The target was a DUF664 domain-containing protein from Micrococcales, possibly a single domain of it, and the starting design was a 75-residue helical minibinder. All structures and outcomes described here were computed, and none was measured in an experiment.

Target sequence: MTAGITRATLQWYIDSALAKLLARADELDEVGGAELLCRQPEVEGANSVYALIVHCCGVMERWGGETIAGRSISRDRSAEFTAAGTLDQLEAIVAAQRRRWVEDLADFEADEVPRGPDGWEEGDPEPITQGFVALHVVEELFQHLGHVDLSVDLVRGR

Starting design: SELDPEIRALAELISINPGYGIRRLLRKAAGNPSVRDELKLPKRDDPAAQAELAEASRKVDFSDEEAVLAFLRSL

This is the structural model for those sequences.
Amino acid sequence: MTAGITRATLQWYIDSALAKLLARADELDEVGGAELLCRQPEVEGANSVYALIVHCCGVMERWGGETIAGRSISRDRSAEFTAAGTLDQLEAIVAAQRRRWVEDLADFEADEVPRGPDGWEEGDPEPITQGFVALHVVEELFQHLGHVDLSVDLVRGR
Amino acid sequence: SELDPEIRALAELISINPGYGIRRLLRKAAGNPSVRDELKLPKRDDPAAQAELAEASRKVDFSDEEAVLAFLRSL
Repeated sequence: MTAGITRATLQWYIDSALAKLLARADELDEVGGAELLCRQPEVEGANSVYALIVHCCGVMERWGGETIAGRSISRDRSAEFTAAGTLDQLEAIVAAQRRRWVEDLADFEADEVPRGPDGWEEGDPEPITQGFVALHVVEELFQHLGHVDLSVDLVRGR
Repeated sequence: SELDPEIRALAELISINPGYGIRRLLRKAAGNPSVRDELKLPKRDDPAAQAELAEASRKVDFSDEEAVLAFLRSL
């Protein structure tokens, strides 16, 4: 049996990342509410915890919805980085995106080509697979968890 | 009939991660003056305490509001 990525294993890592991201948002909300959760760090290029998590949802929408599932999407990437709201609103955004991810991956086939545009074919001699795209999403979420960890330290003055 | 929207939202958070979702449930409940003093919120950096909470929550039918309230009161 091939030890490839399964939908269940993939979902476990997605949920692990989402939970860790939300835990840091909950930490900031408990200390300073929505103001701290949405505070732009005083470091050029750094982003608020709220915006980074909304961006993670955008990454899931683009790659899970458009690329893997072939679903028509509407996404404004730049707007993600100015997003703000309450922890309850952020949790609703994440929960809704997770539901869409589960639906988008209902027919996930790790070794098959994506059902929609992938944006990586130029300059790549091998076609990417749904599994490749899904792993990229996991990579992005955990990379941004690192950014969230830094933003938490910055906005808390640490 | 339909689940209370607040209970449904909490069930969604528990589905993402039981430890996170139950802690959020406790934090929201602690904002309610009628139960605030009876609740103890586990620390974020105590994985054993959070795992115990998640394990305890496995017996709870989160579609049943009375069961959820009983669970919160038992903590």

The binder lay with its first two helices against a helical face of the target. From the first helix, Glu12 rested on target Ala95 and formed a salt bridge with Arg99, Leu13 leaned on target Glu91, and Ile16 met target Ala19 and Arg98. Asn17, in the following loop, also touched target Ala19.

From the second helix, Tyr20 lay across target Leu22, Ala23 and Asp26 and hydrogen-bonded to Glu91. The binder's Arg23, Arg24, Arg27 and Lys28, along with Arg44 in a loop, faced an acidic stretch of the target made of Asp26, Glu27, Asp29, Glu30, Asp88 and Glu91.

## Variant 1: positions 24 and 27

Changing binder Arg24 to Glu and Arg27 to Ala was predicted to destabilize the complex. Arg24 had formed salt bridges with target Asp88 and Glu91, and Arg27 with Asp26 and Asp29. The variant could not be placed reliably. Losing positive charge and adding a carboxylate beside an acidic surface probably hurt, though the changes were not separated. The starting design remained the parent sequence.

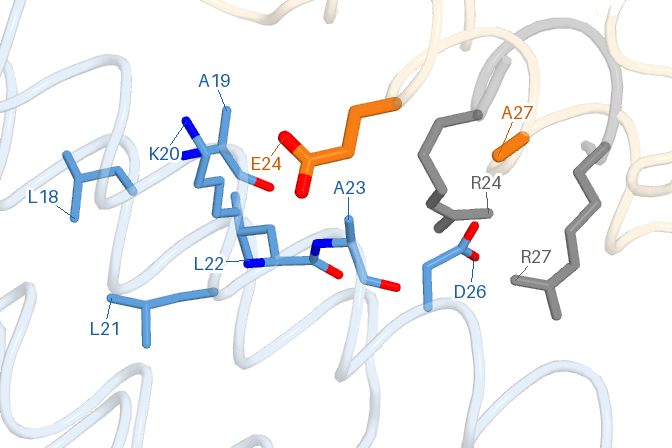
Arg24 to Glu and Arg27 to Ala laid onto the parent's pose near target Leu22, Ala23 and Asp26, with old side chains gray, new ones orange and target residues blue. Throughout, dashed lines are the polar contacts of just the one model drawn; the text counts only contacts that most of the models share.

## Variant 2: positions 16 and 24

With binder Ile16 changed to Val and Arg24 to Gly, the design ranked lower and was dropped. Its position on the target was uncertain. Valine shortened the side chain that had met target Ala19 and Arg98, while glycine removed Arg24's salt bridges and tends to loosen a helix. Either could have been responsible.

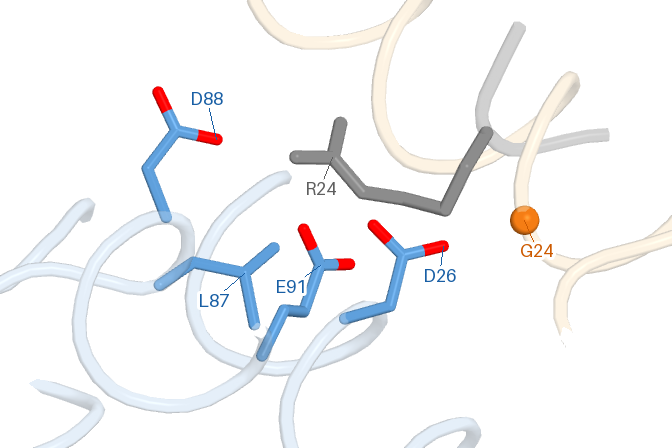
Arg24 to Gly laid onto the parent's pose, with target Asp26, Leu87, Asp88 and Glu91.

## Variant 3: position 15

Binder Ser15 to Met came out ahead in the prediction and became the parent sequence. Serine had only grazed target Arg98, and methionine brushed both Arg98 and Asp15. Nearby, binder Ile16 gained contact with target Leu18, and binder Arg8 and Glu12 settled against Arg99. The second helix lost some contacts, including Arg27's salt bridge to target Asp29. Methionine favors helices more than serine does and may have helped seat the first helix.

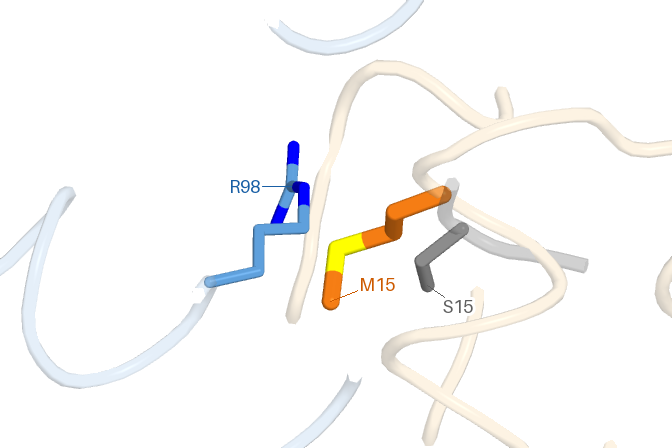
Ser15 to Met beside target Arg98.

## Variant 4: position 13

Predicted binding was much weaker after changing binder Leu13 to Glu, so the parent sequence stood. Leucine had lain against target Glu91, and the variant had no dependable binding position. Replacing a hydrophobic side chain with a carboxylate next to another carboxylate likely cost packing and added repulsion.

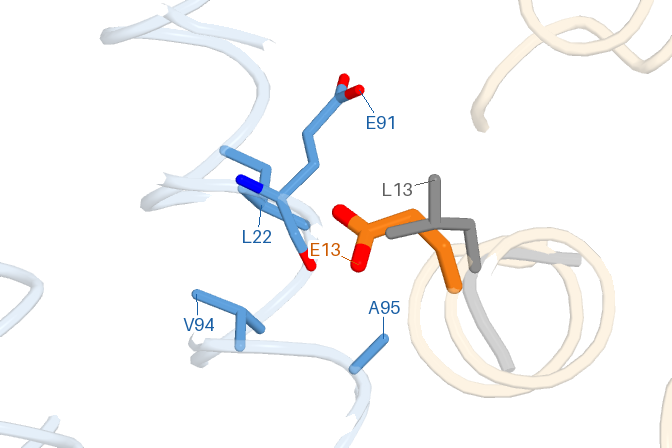
Leu13 to Glu laid onto the parent's pose, with target Leu22, Glu91, Val94 and Ala95.

## Variant 5: position 4

Binder Asp4 to Ser ranked higher and was carried forward. Neither residue at this loop position made lasting contact with the target, and binder Arg8 lost its contact with target Arg99. The contacts did not explain the gain.

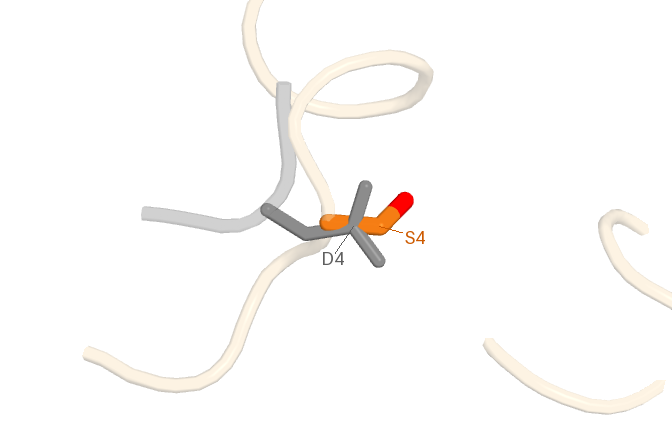
Asp4 to Ser, with no target residue near enough to draw.

## Variant 6: position 15

Changing binder Met15 to Asp put the design far behind in the prediction, and methionine stayed. Methionine had lightly touched target Asp15 and Arg98, whereas the variant could not be positioned with confidence. Aspartate might have paired with the arginine, but its poor fit within helices and repulsion from target Asp15 may have mattered more.

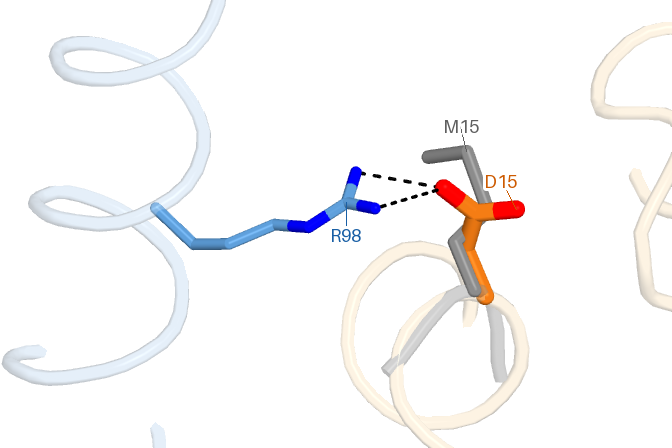
Met15 to Asp beside target Arg98.

## Variant 7: position 16

Binder Ile16 to Val, this time alone, was predicted to destabilize the complex greatly and was discarded. Isoleucine had nestled against target Leu18, Ala19 and Arg98, and no reliable arrangement emerged with valine. The two differ by a single carbon, which suggested that this partly hydrophobic site needed isoleucine's full reach.

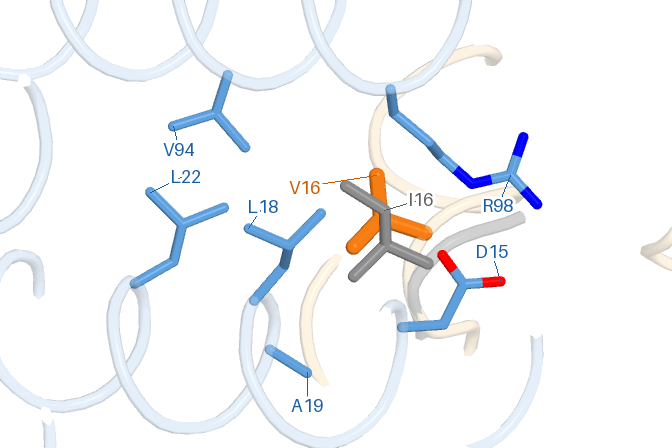
Ile16 to Val among target Asp15, Leu18, Ala19, Leu22, Val94 and Arg98.

## Variant 8: position 63

Binder Ser63 to Thr left the ranking essentially level and was not adopted. Both are small hydroxyl-bearing residues, and neither engaged the target consistently from this loop.

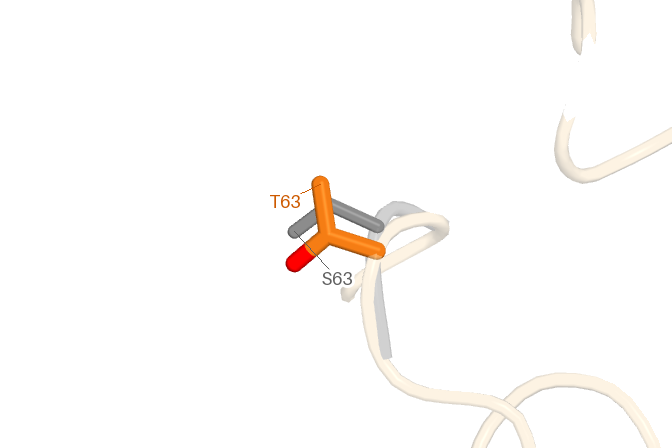
Ser63 to Thr, with no target residue within drawing range.

## Variant 9: positions 9 and 23

Changing binder Ala9 to Trp and Arg23 to Tyr ranked far lower, and neither was kept. Alanine had skimmed target Ala95, and arginine had formed a salt bridge with Asp26. The variant's placement was unreliable. Tryptophan may have crowded the first helix off the target, and tyrosine could not replace the charge pair.

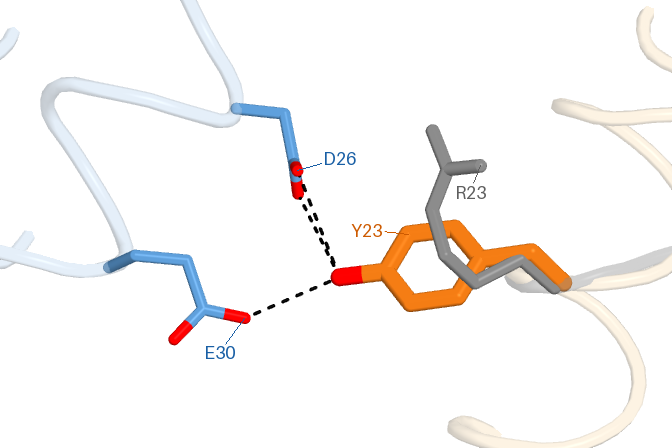
Arg23 to Tyr near target Asp26 and Glu30.

## Variant 10: positions 9 and 13

Binder Ala9 to Gly with Leu13 to Tyr gave much weaker predicted binding, leaving the parent sequence in place. These neighbors, a helical turn apart, had faced target Ala95 and Glu91 respectively, and the variant found no convincing position. Glycine could have weakened the helix, or tyrosine could have been too large for leucine's place.

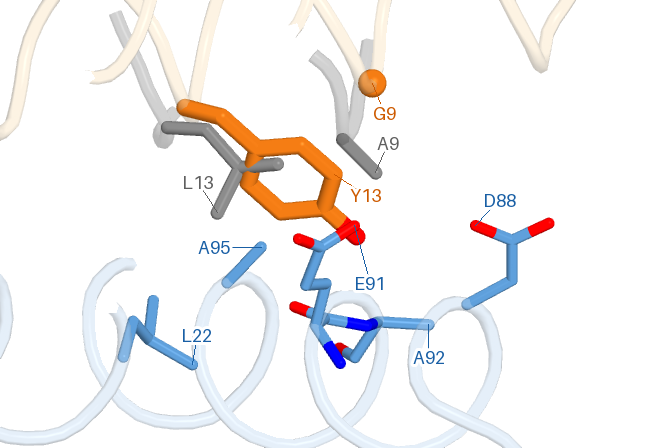
Leu13 to Tyr and Ala9 to Gly, with target Leu22, Asp88, Glu91, Ala92 and Ala95.

## Variant 11: positions 9 and 15

Binder Ala9 to Ser and Met15 to Trp together came out far behind in the prediction and were set aside. Serine grazed target Ala92 as well as Ala95, while tryptophan, like methionine, only brushed target Asp15 and Arg98. Binder Glu12 stopped packing against target Arg98. The bulky ring may have disturbed that contact, or polar serine may have suited the alanines poorly, but such small shifts did not fully explain the drop.

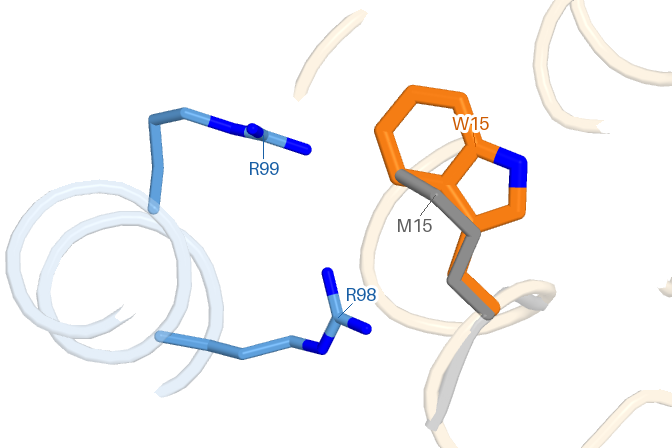
Met15 to Trp near target Arg98 and Arg99.

## Variant 12: positions 12, 24 and 27

Changing binder Glu12 to Ser, Arg24 to His and Arg27 to His was predicted to destabilize the complex severely, and all were dropped. In the parent sequence, Glu12 paired with target Arg98, Arg24 with Asp88 and Glu91, and Arg27 with Asp26 and Glu30. The variant had no trustworthy placement. Serine is uncharged and histidine mostly so, which probably removed charge pairing from both helices at once.

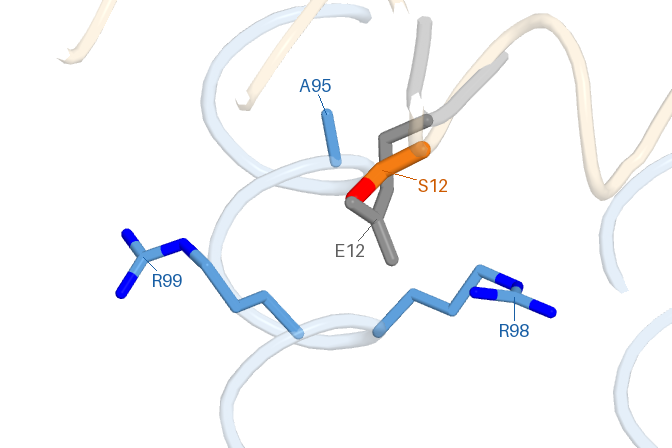
Glu12 to Ser beside target Ala95, Arg98 and Arg99.

## Variant 13: positions 12 and 17

The design ranked much lower with binder Glu12 changed to Asp and Asn17 to Trp, and it was not retained. Aspartate still touched target Ala95, but it paired with Arg99 instead of Arg98 and packed against neither. Tryptophan met target Leu22, whereas asparagine had met Ala19. Binder Arg23 lost its bridge to target Asp26, and Arg24 took up Asp26 while leaving Leu87 and Asp88. The shorter acid, the larger ring or both apparently shifted the interface.

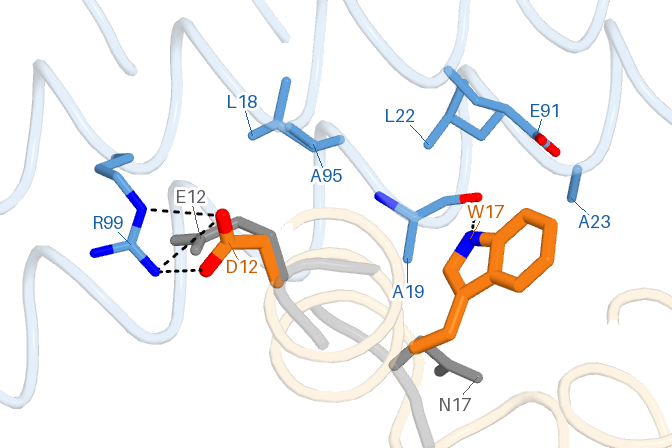
Glu12 to Asp and Asn17 to Trp, with target Ala19, Leu22, Ala95 and Arg99 among the residues drawn.

## Variant 14: positions 9, 14 and 37

Binder Ala9 to Val, Ile14 to Leu and Asp37 to Glu were together predicted to stabilize the complex, and all entered the parent sequence. Where alanine had merely skimmed target Ala95, valine fitted against Glu91, Ala92 and Ala95. Positions 14 and 37 had no persistent target contact before or after. Valine's modest hydrophobic bulk was a plausible cause, although leucine and glutamate also favor helices more than the residues they replaced.

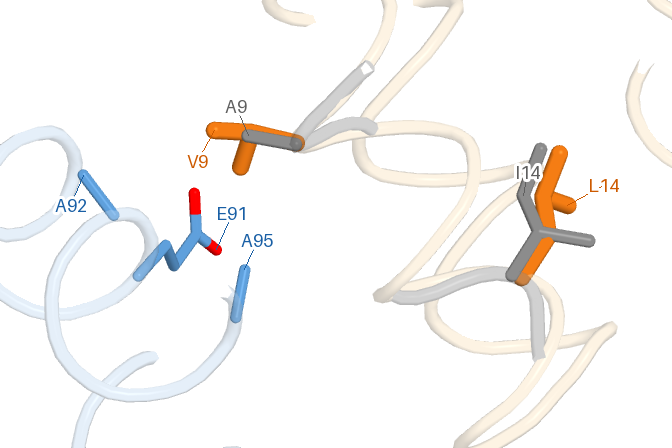
Ala9 to Val and Ile14 to Leu, with target Glu91, Ala92 and Ala95.

## Variant 15: positions 13, 23 and 27

Predicted binding fell sharply with binder Leu13 to Phe, Arg23 to Glu and Arg27 to Ile, so the parent sequence was unchanged. Leucine had rested on target Glu91, both arginines had paired with Asp26, and Arg27 had also reached Glu30. The variant could not be located reliably on the target. Reversed charge near Asp26, lost salt bridges and a larger ring at position 13 could each have contributed.

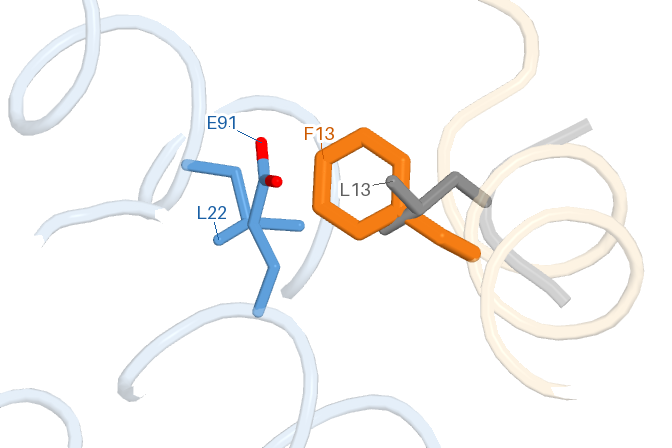
Leu13 to Phe laid onto the parent's pose, near target Leu22 and Glu91.

## Variant 16: position 7

Binder Ile7 to Val came out far behind in the prediction, and isoleucine was retained. Neither side chain stayed in contact with the target. Even so, binder Val9 lost target Glu91 and Tyr20 lost Leu22 and Asp26, while Arg24 gained a salt bridge to Asp26. Ile7 may have supported the binder's own fold and so held the contacting helices in place.

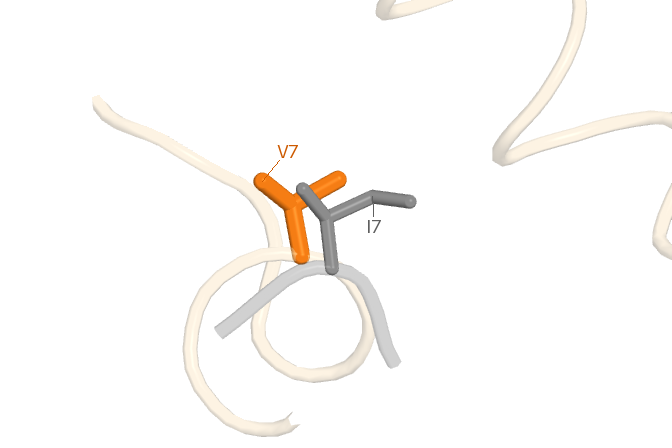
Ile7 to Val, with no target residue close enough to show.

## Variant 17: positions 43 and 53

Changing binder Lys43 to Glu and Leu53 to Ile ranked higher, and both were carried forward. Neither position, one in a loop and the other in the fourth helix, contacted the target steadily before or after. The contacts offered no explanation.

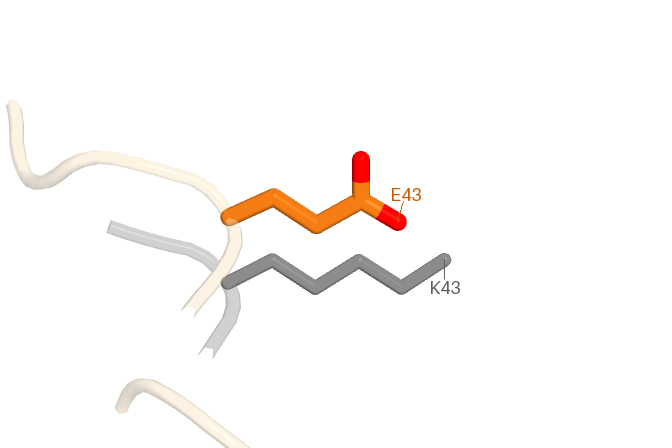
Lys43 to Glu, with no target residue near enough to appear.

## The resulting design

Variant 17 was the best overall, ranking far above the start with a confidently predicted interface. It carried Asp4 to Ser, Ala9 to Val, Ile14 to Leu, Ser15 to Met, Asp37 to Glu, Lys43 to Glu and Leu53 to Ile.

Final design: SELSPEIRVLAELLMINPGYGIRRLLRKAAGNPSVREELKLPERDDPAAQAEIAEASRKVDFSDEEAVLAFLRSL

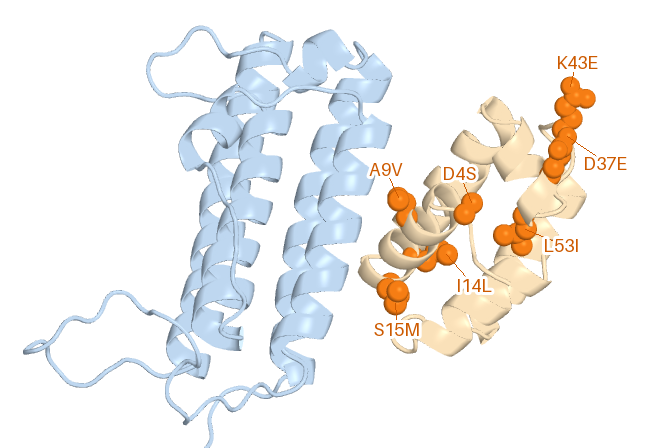
The final complex, with the target pale blue, the binder pale orange and side chains that differ from the start as orange spheres.

## What the predictions favored

The predictions favored aliphatic side chains of closely matched size on the binder's first helix: Val9 against target Ala92 and Ala95, Leu13 against Glu91, and Ile16 against Leu18, Ala19 and Arg98. Methionine suited the edge at position 15. Binder Asn17 kept its contact with target Ala19, and Tyr20, which was never varied, covered Leu22 and Ala23 while hydrogen-bonding to Glu91.

Complementary charges surrounded this center. Binder Glu12 paired with target Arg98 and Arg99, and Glu65 also reached Arg99. On the second helix, Arg23 paired with target Asp26, Arg27 with Glu30, and Arg24 and Lys28 with Asp88 and Glu91.

The clearest changes to avoid, each tested alone, were an acid at binder position 13 or 15 and shortening Ile7 or Ile16 to valine. With less certainty, because they came in combinations, the predictions also disfavored replacing Glu12 or the second helix's arginines, putting glycine or serine at position 9, and placing aromatic rings at positions 9, 13, 15 or 17.